Biochemist: The target is a bacterial transcriptional regulator: MTRKPEPEVAPRPLTPVELELMHIVWRLGEVSVADVLAALPPERALAYTSVSTVLRILEQKGVVHSRKQGRGHLYSAVLPRDAYEAQSVRHLVETVFDGAPSALVARLVEAVPLSASDVDQLRKLLDAKGRKP

The starting binder is a nanobody: EVQLVESGGGLVQPGGSLRLSCAASGFTFSYAAMGWFRQAPGQEREFVALISRSGDKTDYEDSAKGRFTISRDNAKNTVYLQMNSLKPEDTGVYFCAAYNLRPGIYGIEKYWGQGTQVTVSS

Predicted structure:
Amino acid sequence: MTRKPEPEVAPRPLTPVELELMHIVWRLGEVSVADVLAALPPERALAYTSVSTVLRILEQKGVVHSRKQGRGHLYSAVLPRDAYEAQSVRHLVETVFDGAPSALVARLVEAVPLSASDVDQLRKLLDAKGRKP
Amino acid sequence: EVQLVESGGGLVQPGGSLRLSCAASGFTFSYAAMGWFRQAPGQEREFVALISRSGDKTDYEDSAKGRFTISRDNAKNTVYLQMNSLKPEDTGVYFCAAYNLRPGIYGIEKYWGQGTQVTVSS
Repeated sequence: MTRKPEPEVAPRPLTPVELELMHIVWRLGEVSVADVLAALPPERALAYTSVSTVLRILEQKGVVHSRKQGRGHLYSAVLPRDAYEAQSVRHLVETVFDGAPSALVARLVEAVPLSASDVDQLRKLLDAKGRKP
Repeated sequence: EVQLVESGGGLVQPGGSLRLSCAASGFTFSYAAMGWFRQAPGQEREFVALISRSGDKTDYEDSAKGRFTISRDNAKNTVYLQMNSLKPEDTGVYFCAAYNLRPGIYGIEKYWGQGTQVTVSS
């Protein structure tokens, strides 16, 4: 029996607060805690220590990394936005839609207004997938 | 199994150079961002450098900028740290880190190597 290597921290979906901060990190690139606070909506009441704690958790998960600048830290993403999008779609298919991608697509078409341009692009993507290599 | 094996450490005089290597196995190397960290005795492990999956983006600790260069060779599954103009404060154990973003997981799988000793003394 071969033992499976264990990562330092098991991969897990981002929590809502983690994702909220990651949208800021992806948008701004390299950020201090103060930069994140300044980018949050004014009605979003998060303390400096809360933002700092969440960024450290994201670093522990390997989602971001930090470097020292003066007495503080600057954070930037290790996990790219497009990679997270791909992971999220696979996760949603497997969990909510019981492994059926067609169910996800059906729900997308029903729930999201699609322009004529959107429909054309979707048809092109599906046609490409339907052709055997 | 995932393995990260560092090499190239040693004893060097101030102002000298060393090139560290980290050979990776047990995962698809091109799916991972790679980094170098260092740890002096009694200190926390400190970030030194990071390189993206494709190698097009790098980041460095302030004290390393201009002296250290991280690079990767995806054909050889190896990440490097070229260290020039070494100083006594660079002394420590240097660890390779892999941030695996492979398809089929949610988040990042993070792995550490065993470390290689770098000693800078006159």

How does it sit?

Structural biologist: All structures and outcomes here are computed predictions, with no binding measurements behind them. Numbering runs sequentially along each chain, not by an antibody scheme.

The binder's CDR3 loop makes most of the contacts. Its Tyr106 rests against target Pro13 and a helix bearing Tyr84, Gln87, Ser88 and His91, while binder residues 109 to 112 follow the target's N-terminal loop. Binder Phe47, Leu50 and Asp59 cover a target strand around His65, and binder Asp59 and Asp62 form salt bridges with target Arg67. This design is our first reference, and any mutant that improves on the reference replaces it.

Biochemist: What does Tyr106→Met do in the binder's CDR3?

Structural biologist: It is predicted to strengthen binding and becomes the reference. Methionine gives up the hydrogen bond to target Ser88 but keeps the same packing partners and a backbone hydrogen bond with target Arg12. Its flexible, nonpolar chain may fit against the helix better than a rigid ring.

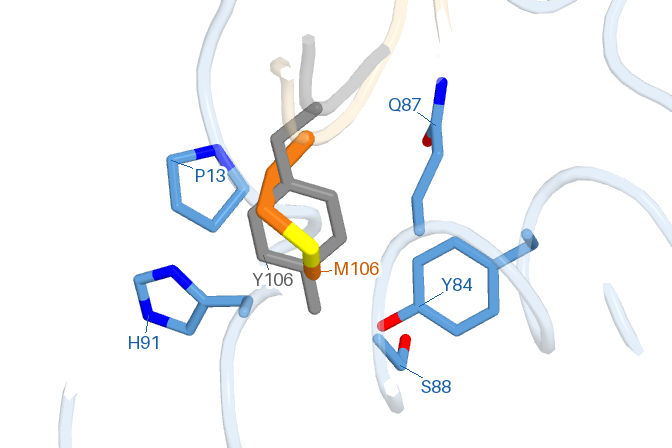
Tyr106→Met, with the old side chain gray, the new one orange, and target Pro13, Tyr84, Gln87, Ser88 and His91 blue. Dashes in these pictures mark polar contacts in a single prediction; the discussion ignores those that don't recur across predictions.

Biochemist: And Met106→Gly?

Structural biologist: That is expected to hurt badly, and the binder can no longer be placed reliably. Glycine has no side chain to bridge target Pro13 and the helix, suggesting that this packing anchors the loop.

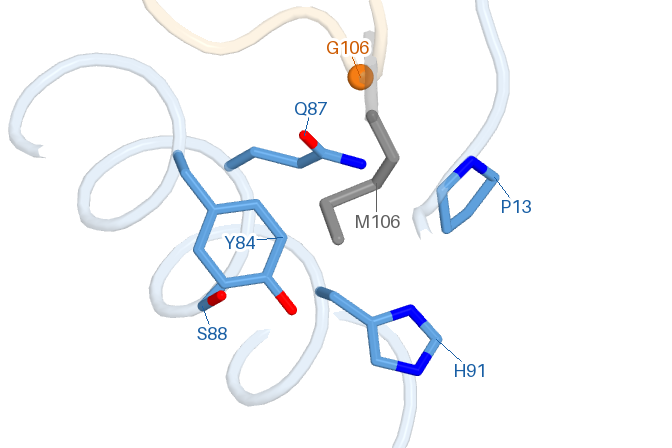
Met106→Gly beside target Pro13, Tyr84, Gln87, Ser88 and His91.

Biochemist: What about Ile108→Met + Lys110→Glu, further along CDR3?

Structural biologist: Together they are predicted to weaken binding greatly. Ile108 lies against target Gly62, Val63 and Leu79, whereas Met108 finds no lasting partner. Lys110 only brushes the target, while Glu110 hydrogen-bonds to target Ser50 in a shifted pose that takes binder Leu50 and Asp59 off target His65. Either the altered shape or the reversed charge could be responsible.

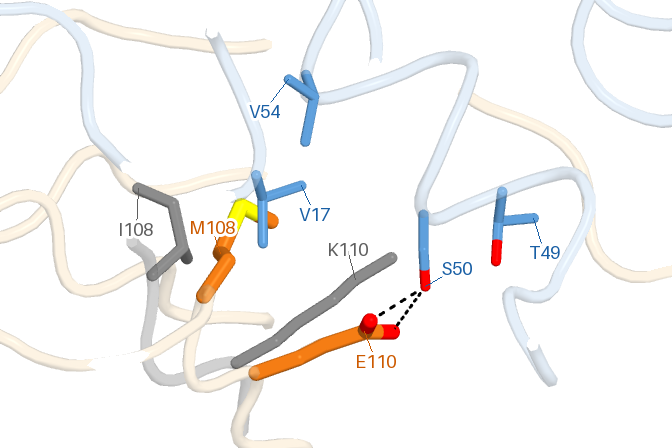
Ile108→Met + Lys110→Glu, with the old binder laid onto the new pose, near target Val17, Thr49, Ser50 and Val54.

Biochemist: How does Gly107→Asp fare in the same loop?

Structural biologist: It is expected to hurt severely. Gly107 hydrogen-bonds through its backbone to target Gln87, and the mutant has no dependable pose. Such a close approach may leave little room for a side chain.

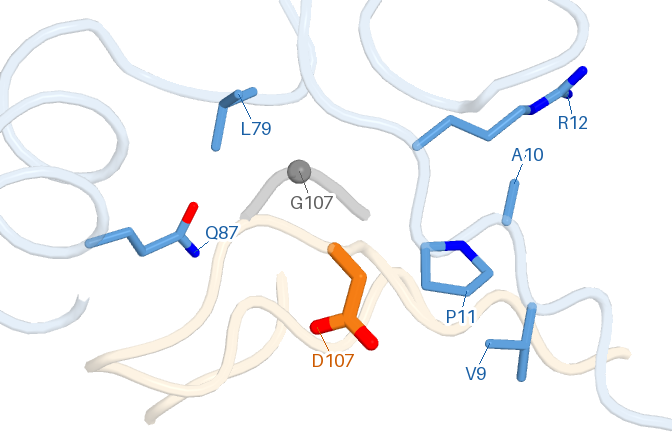
Gly107→Asp among target Pro11, Arg12, Leu79 and Gln87.

Biochemist: What about Tyr31→Asn, in CDR1?

Structural biologist: This mutation is expected to help, and it joins Met106 in the reference. Neither residue touches the target consistently, so the contacts don't explain the gain.

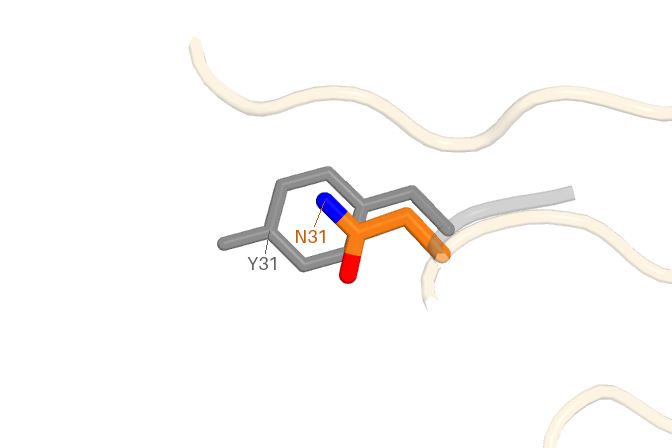
Tyr31→Asn, with no target residue close enough to draw.

Biochemist: And Gly107→Asn?

Structural biologist: Binding is predicted to weaken sharply, with no trustworthy placement to preserve the bond to target Gln87. Neutral asparagine fares like aspartate, which points to glycine's small size or backbone freedom rather than charge alone.

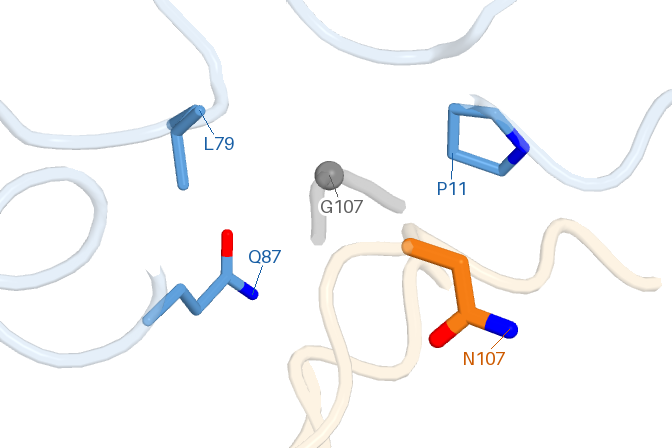
Gly107→Asn near target Pro11, Leu79 and Gln87.

Biochemist: What does Lys110→Asn do?

Structural biologist: It is expected to hurt. In the current reference, Lys110 makes a backbone-to-backbone hydrogen bond with target Glu8, while Asn110 merely grazes target Pro7 and Glu8. Lysine may suit the backbone shape here, or the acidic surroundings.

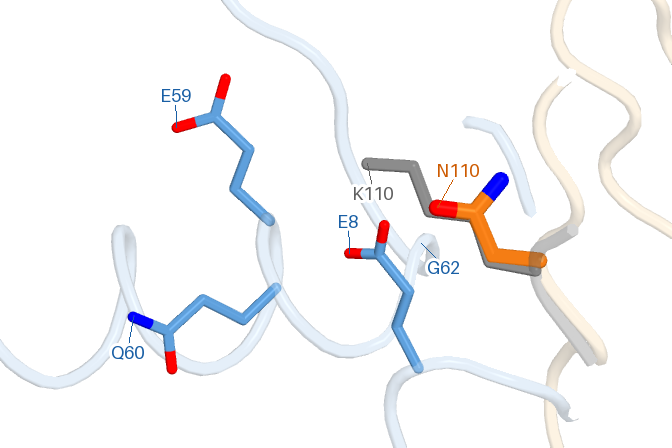
Lys110→Asn near target Glu8, Glu59, Gln60 and Gly62.

Biochemist: And next door, Tyr111→Arg?

Structural biologist: Predicted binding is about the same, so the reference stays. Tyrosine's packing against target Glu6 and Pro7 gives way to a salt bridge with target Glu8. Meanwhile, binder Met106 loses its hydrogen bond to target Arg12, and binder Lys110 and Trp112 lose theirs to target Glu8. The gain and losses may cancel.

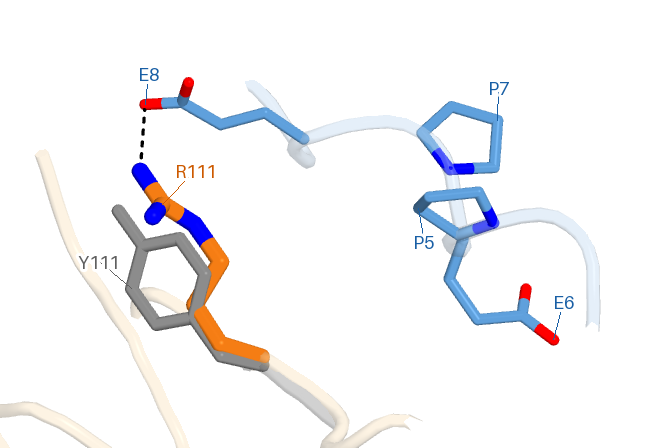
Tyr111→Arg beside target Pro5, Glu6, Pro7 and Glu8.

Biochemist: What happens with Tyr99→Pro, early in CDR3?

Structural biologist: It is predicted to weaken binding greatly. Tyr99 covers target Gly62 and Val78, and the mutant's position is uncertain. Proline removes the aromatic ring and constrains the backbone, and either could unsettle the loop.

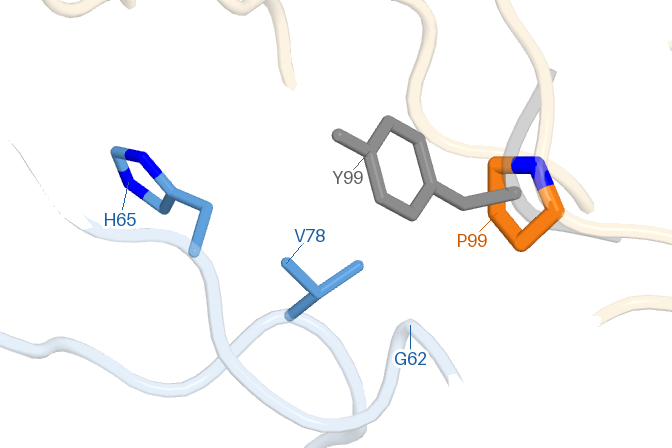
Tyr99→Pro, laid onto the earlier design's pose, near target Gly62, His65 and Val78.

Biochemist: How about Arg102→Leu, also in CDR3?

Structural biologist: That is expected to hurt. Both residues only skim target Gln87, so the contacts offer no clear reason.

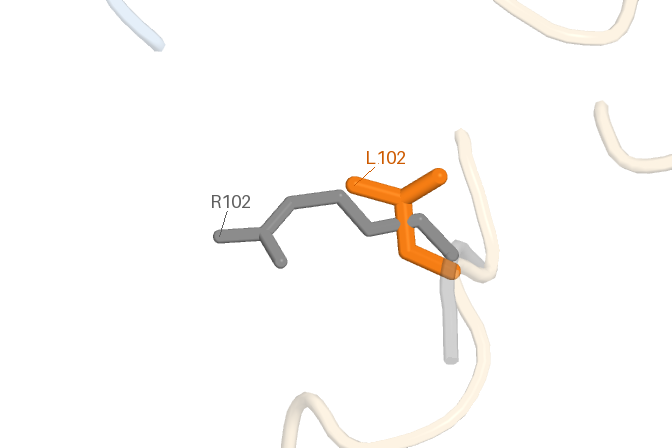
Arg102→Leu, with no target residue near enough to show.

Biochemist: And Tyr111→Gln?

Structural biologist: Little change in binding is expected, and the reference keeps tyrosine. Glutamine drops the contacts with target Glu6 and Pro7, and binder Glu109 leaves target Pro11. Binder Met106 gains packing against target Arg12, perhaps compensating.

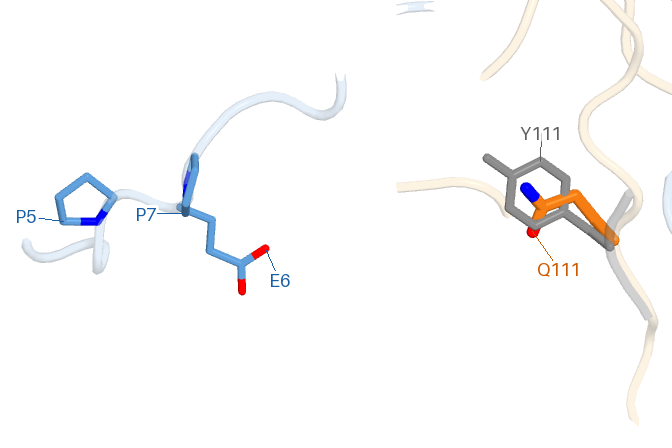
Tyr111→Gln beside target Pro5, Glu6 and Pro7.

Biochemist: What does Tyr99→Ala + Leu101→Ser do?

Structural biologist: The pair is expected to hurt badly, and no convincing pose emerges. It trims two CDR3 side chains that cover a largely nonpolar patch: Tyr99 on target Gly62 and Val78, and Leu101 on target Leu79. Losing the ring would fit the proline result, but this mutant cannot separate the two mutations.

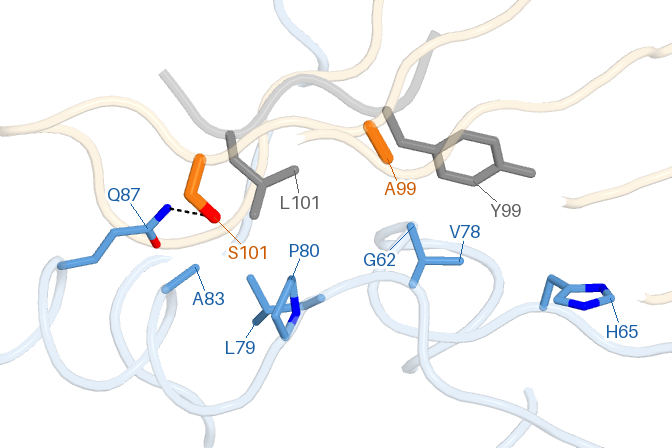
Tyr99→Ala + Leu101→Ser near target Gly62, Val78, Leu79 and Pro80.

Biochemist: And Leu101→Ala + Ile105→Val, in the same loop?

Structural biologist: These are predicted to strengthen binding, and both enter the reference. Ala101 retains only light contact with target Leu79, while Val105 rests on target Pro11 as isoleucine does. The backbones of binder Val105 and Arg102 gain hydrogen bonds to target Gln87. Smaller side chains may let the loop settle closer to the helix, though neither mutation can be credited alone.

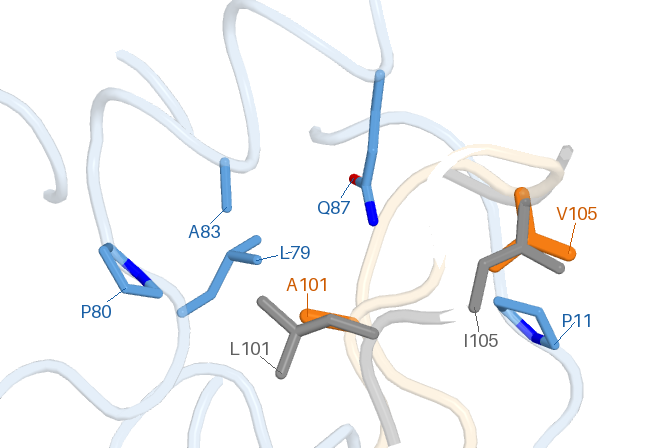
Leu101→Ala + Ile105→Val among target Pro11, Leu79, Pro80, Ala83 and Gln87.

Biochemist: What does Tyr111→Gln do on this reference?

Structural biologist: Here it is predicted to weaken binding greatly. Packing against target Glu6 and Pro7 disappears again, now along with the hydrogen bonds to target Arg12 and Glu8, although binder Met106 gains packing on target Pro11 and Arg12. The altered loop may depend more on tyrosine to hold that segment, so a mutation tolerated in one design can be costly in another.

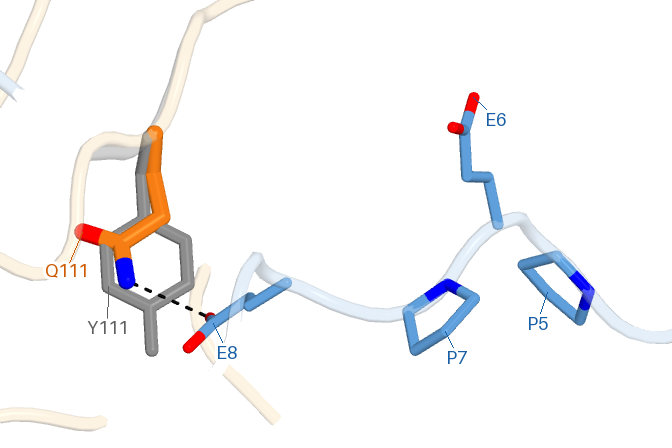
Tyr111→Gln beside target Pro5, Glu6, Pro7 and Glu8.

Biochemist: What about Leu50→Arg, in CDR2?

Structural biologist: It is expected to hurt severely. Leu50 sits against target His65, and with arginine the binder finds no reliable placement. A long, charged side chain probably fits poorly where a compact, nonpolar one meets the strand.

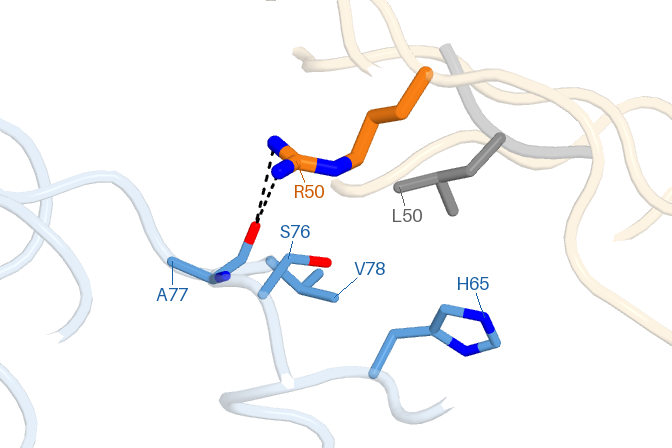
Leu50→Arg near target His65, Ser76, Ala77 and Val78.

Biochemist: And Tyr111→Asn?

Structural biologist: Binding is predicted to weaken. Asparagine keeps no hold on target Glu6 or Pro7, binder Met106 loses its backbone bond with target Arg12, and binder Glu109 leaves target Pro11. A small amide seems a poor substitute for a ring lying against proline in this reference.

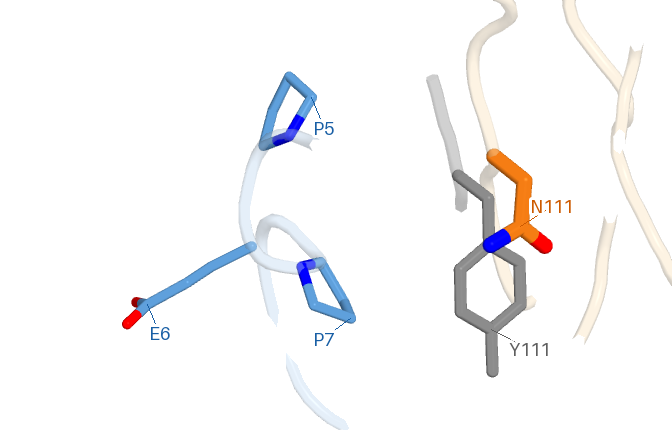
Tyr111→Asn beside target Pro5, Glu6 and Pro7.

Biochemist: Which design comes out best?

Structural biologist: The one carrying Tyr31→Asn + Leu101→Ala + Ile105→Val + Tyr106→Met. It has a confidently modelled interface and is predicted to bind far better than the start.

Its sequence is: EVQLVESGGGLVQPGGSLRLSCAASGFTFSNAAMGWFRQAPGQEREFVALISRSGDKTDYEDSAKGRFTISRDNAKNTVYLQMNSLKPEDTGVYFCAAYNARPGVMGIEKYWGQGTQVTVSS

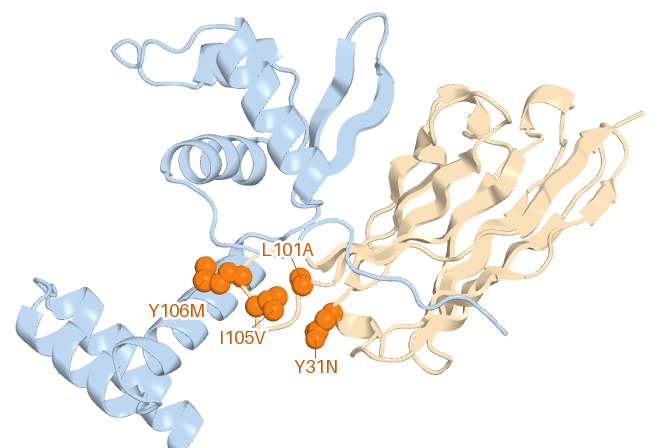
The final complex, with the target pale blue, the binder pale orange, and side chains that differ from the start as orange spheres.

Biochemist: So what does this target want from a binder?

Structural biologist: The predictions favor a CDR3 fitted closely between the target's N-terminal loop and the helix around Gln87. On the binder, that means flexible, nonpolar methionine at 106, glycine at 107, and the smaller Ala101 and Val105 as a pair, with backbone groups hydrogen-bonding to target Gln87.

They also favor aromatic Tyr99 and branched Ile108 over target Gly62, Val78 and Leu79, with Lys110 and Tyr111 along target Glu6 to Glu8. Nonpolar Leu50 meets target His65, beside the binder aspartates that pair with target Arg67. Binder Asn31 and Arg102 are preferred for reasons the contacts leave open.

The changes to avoid are removing the side chain at 106, adding one at 107, putting arginine at 50, and giving up the ring at 99 or, once Ala101 and Val105 are present, at 111.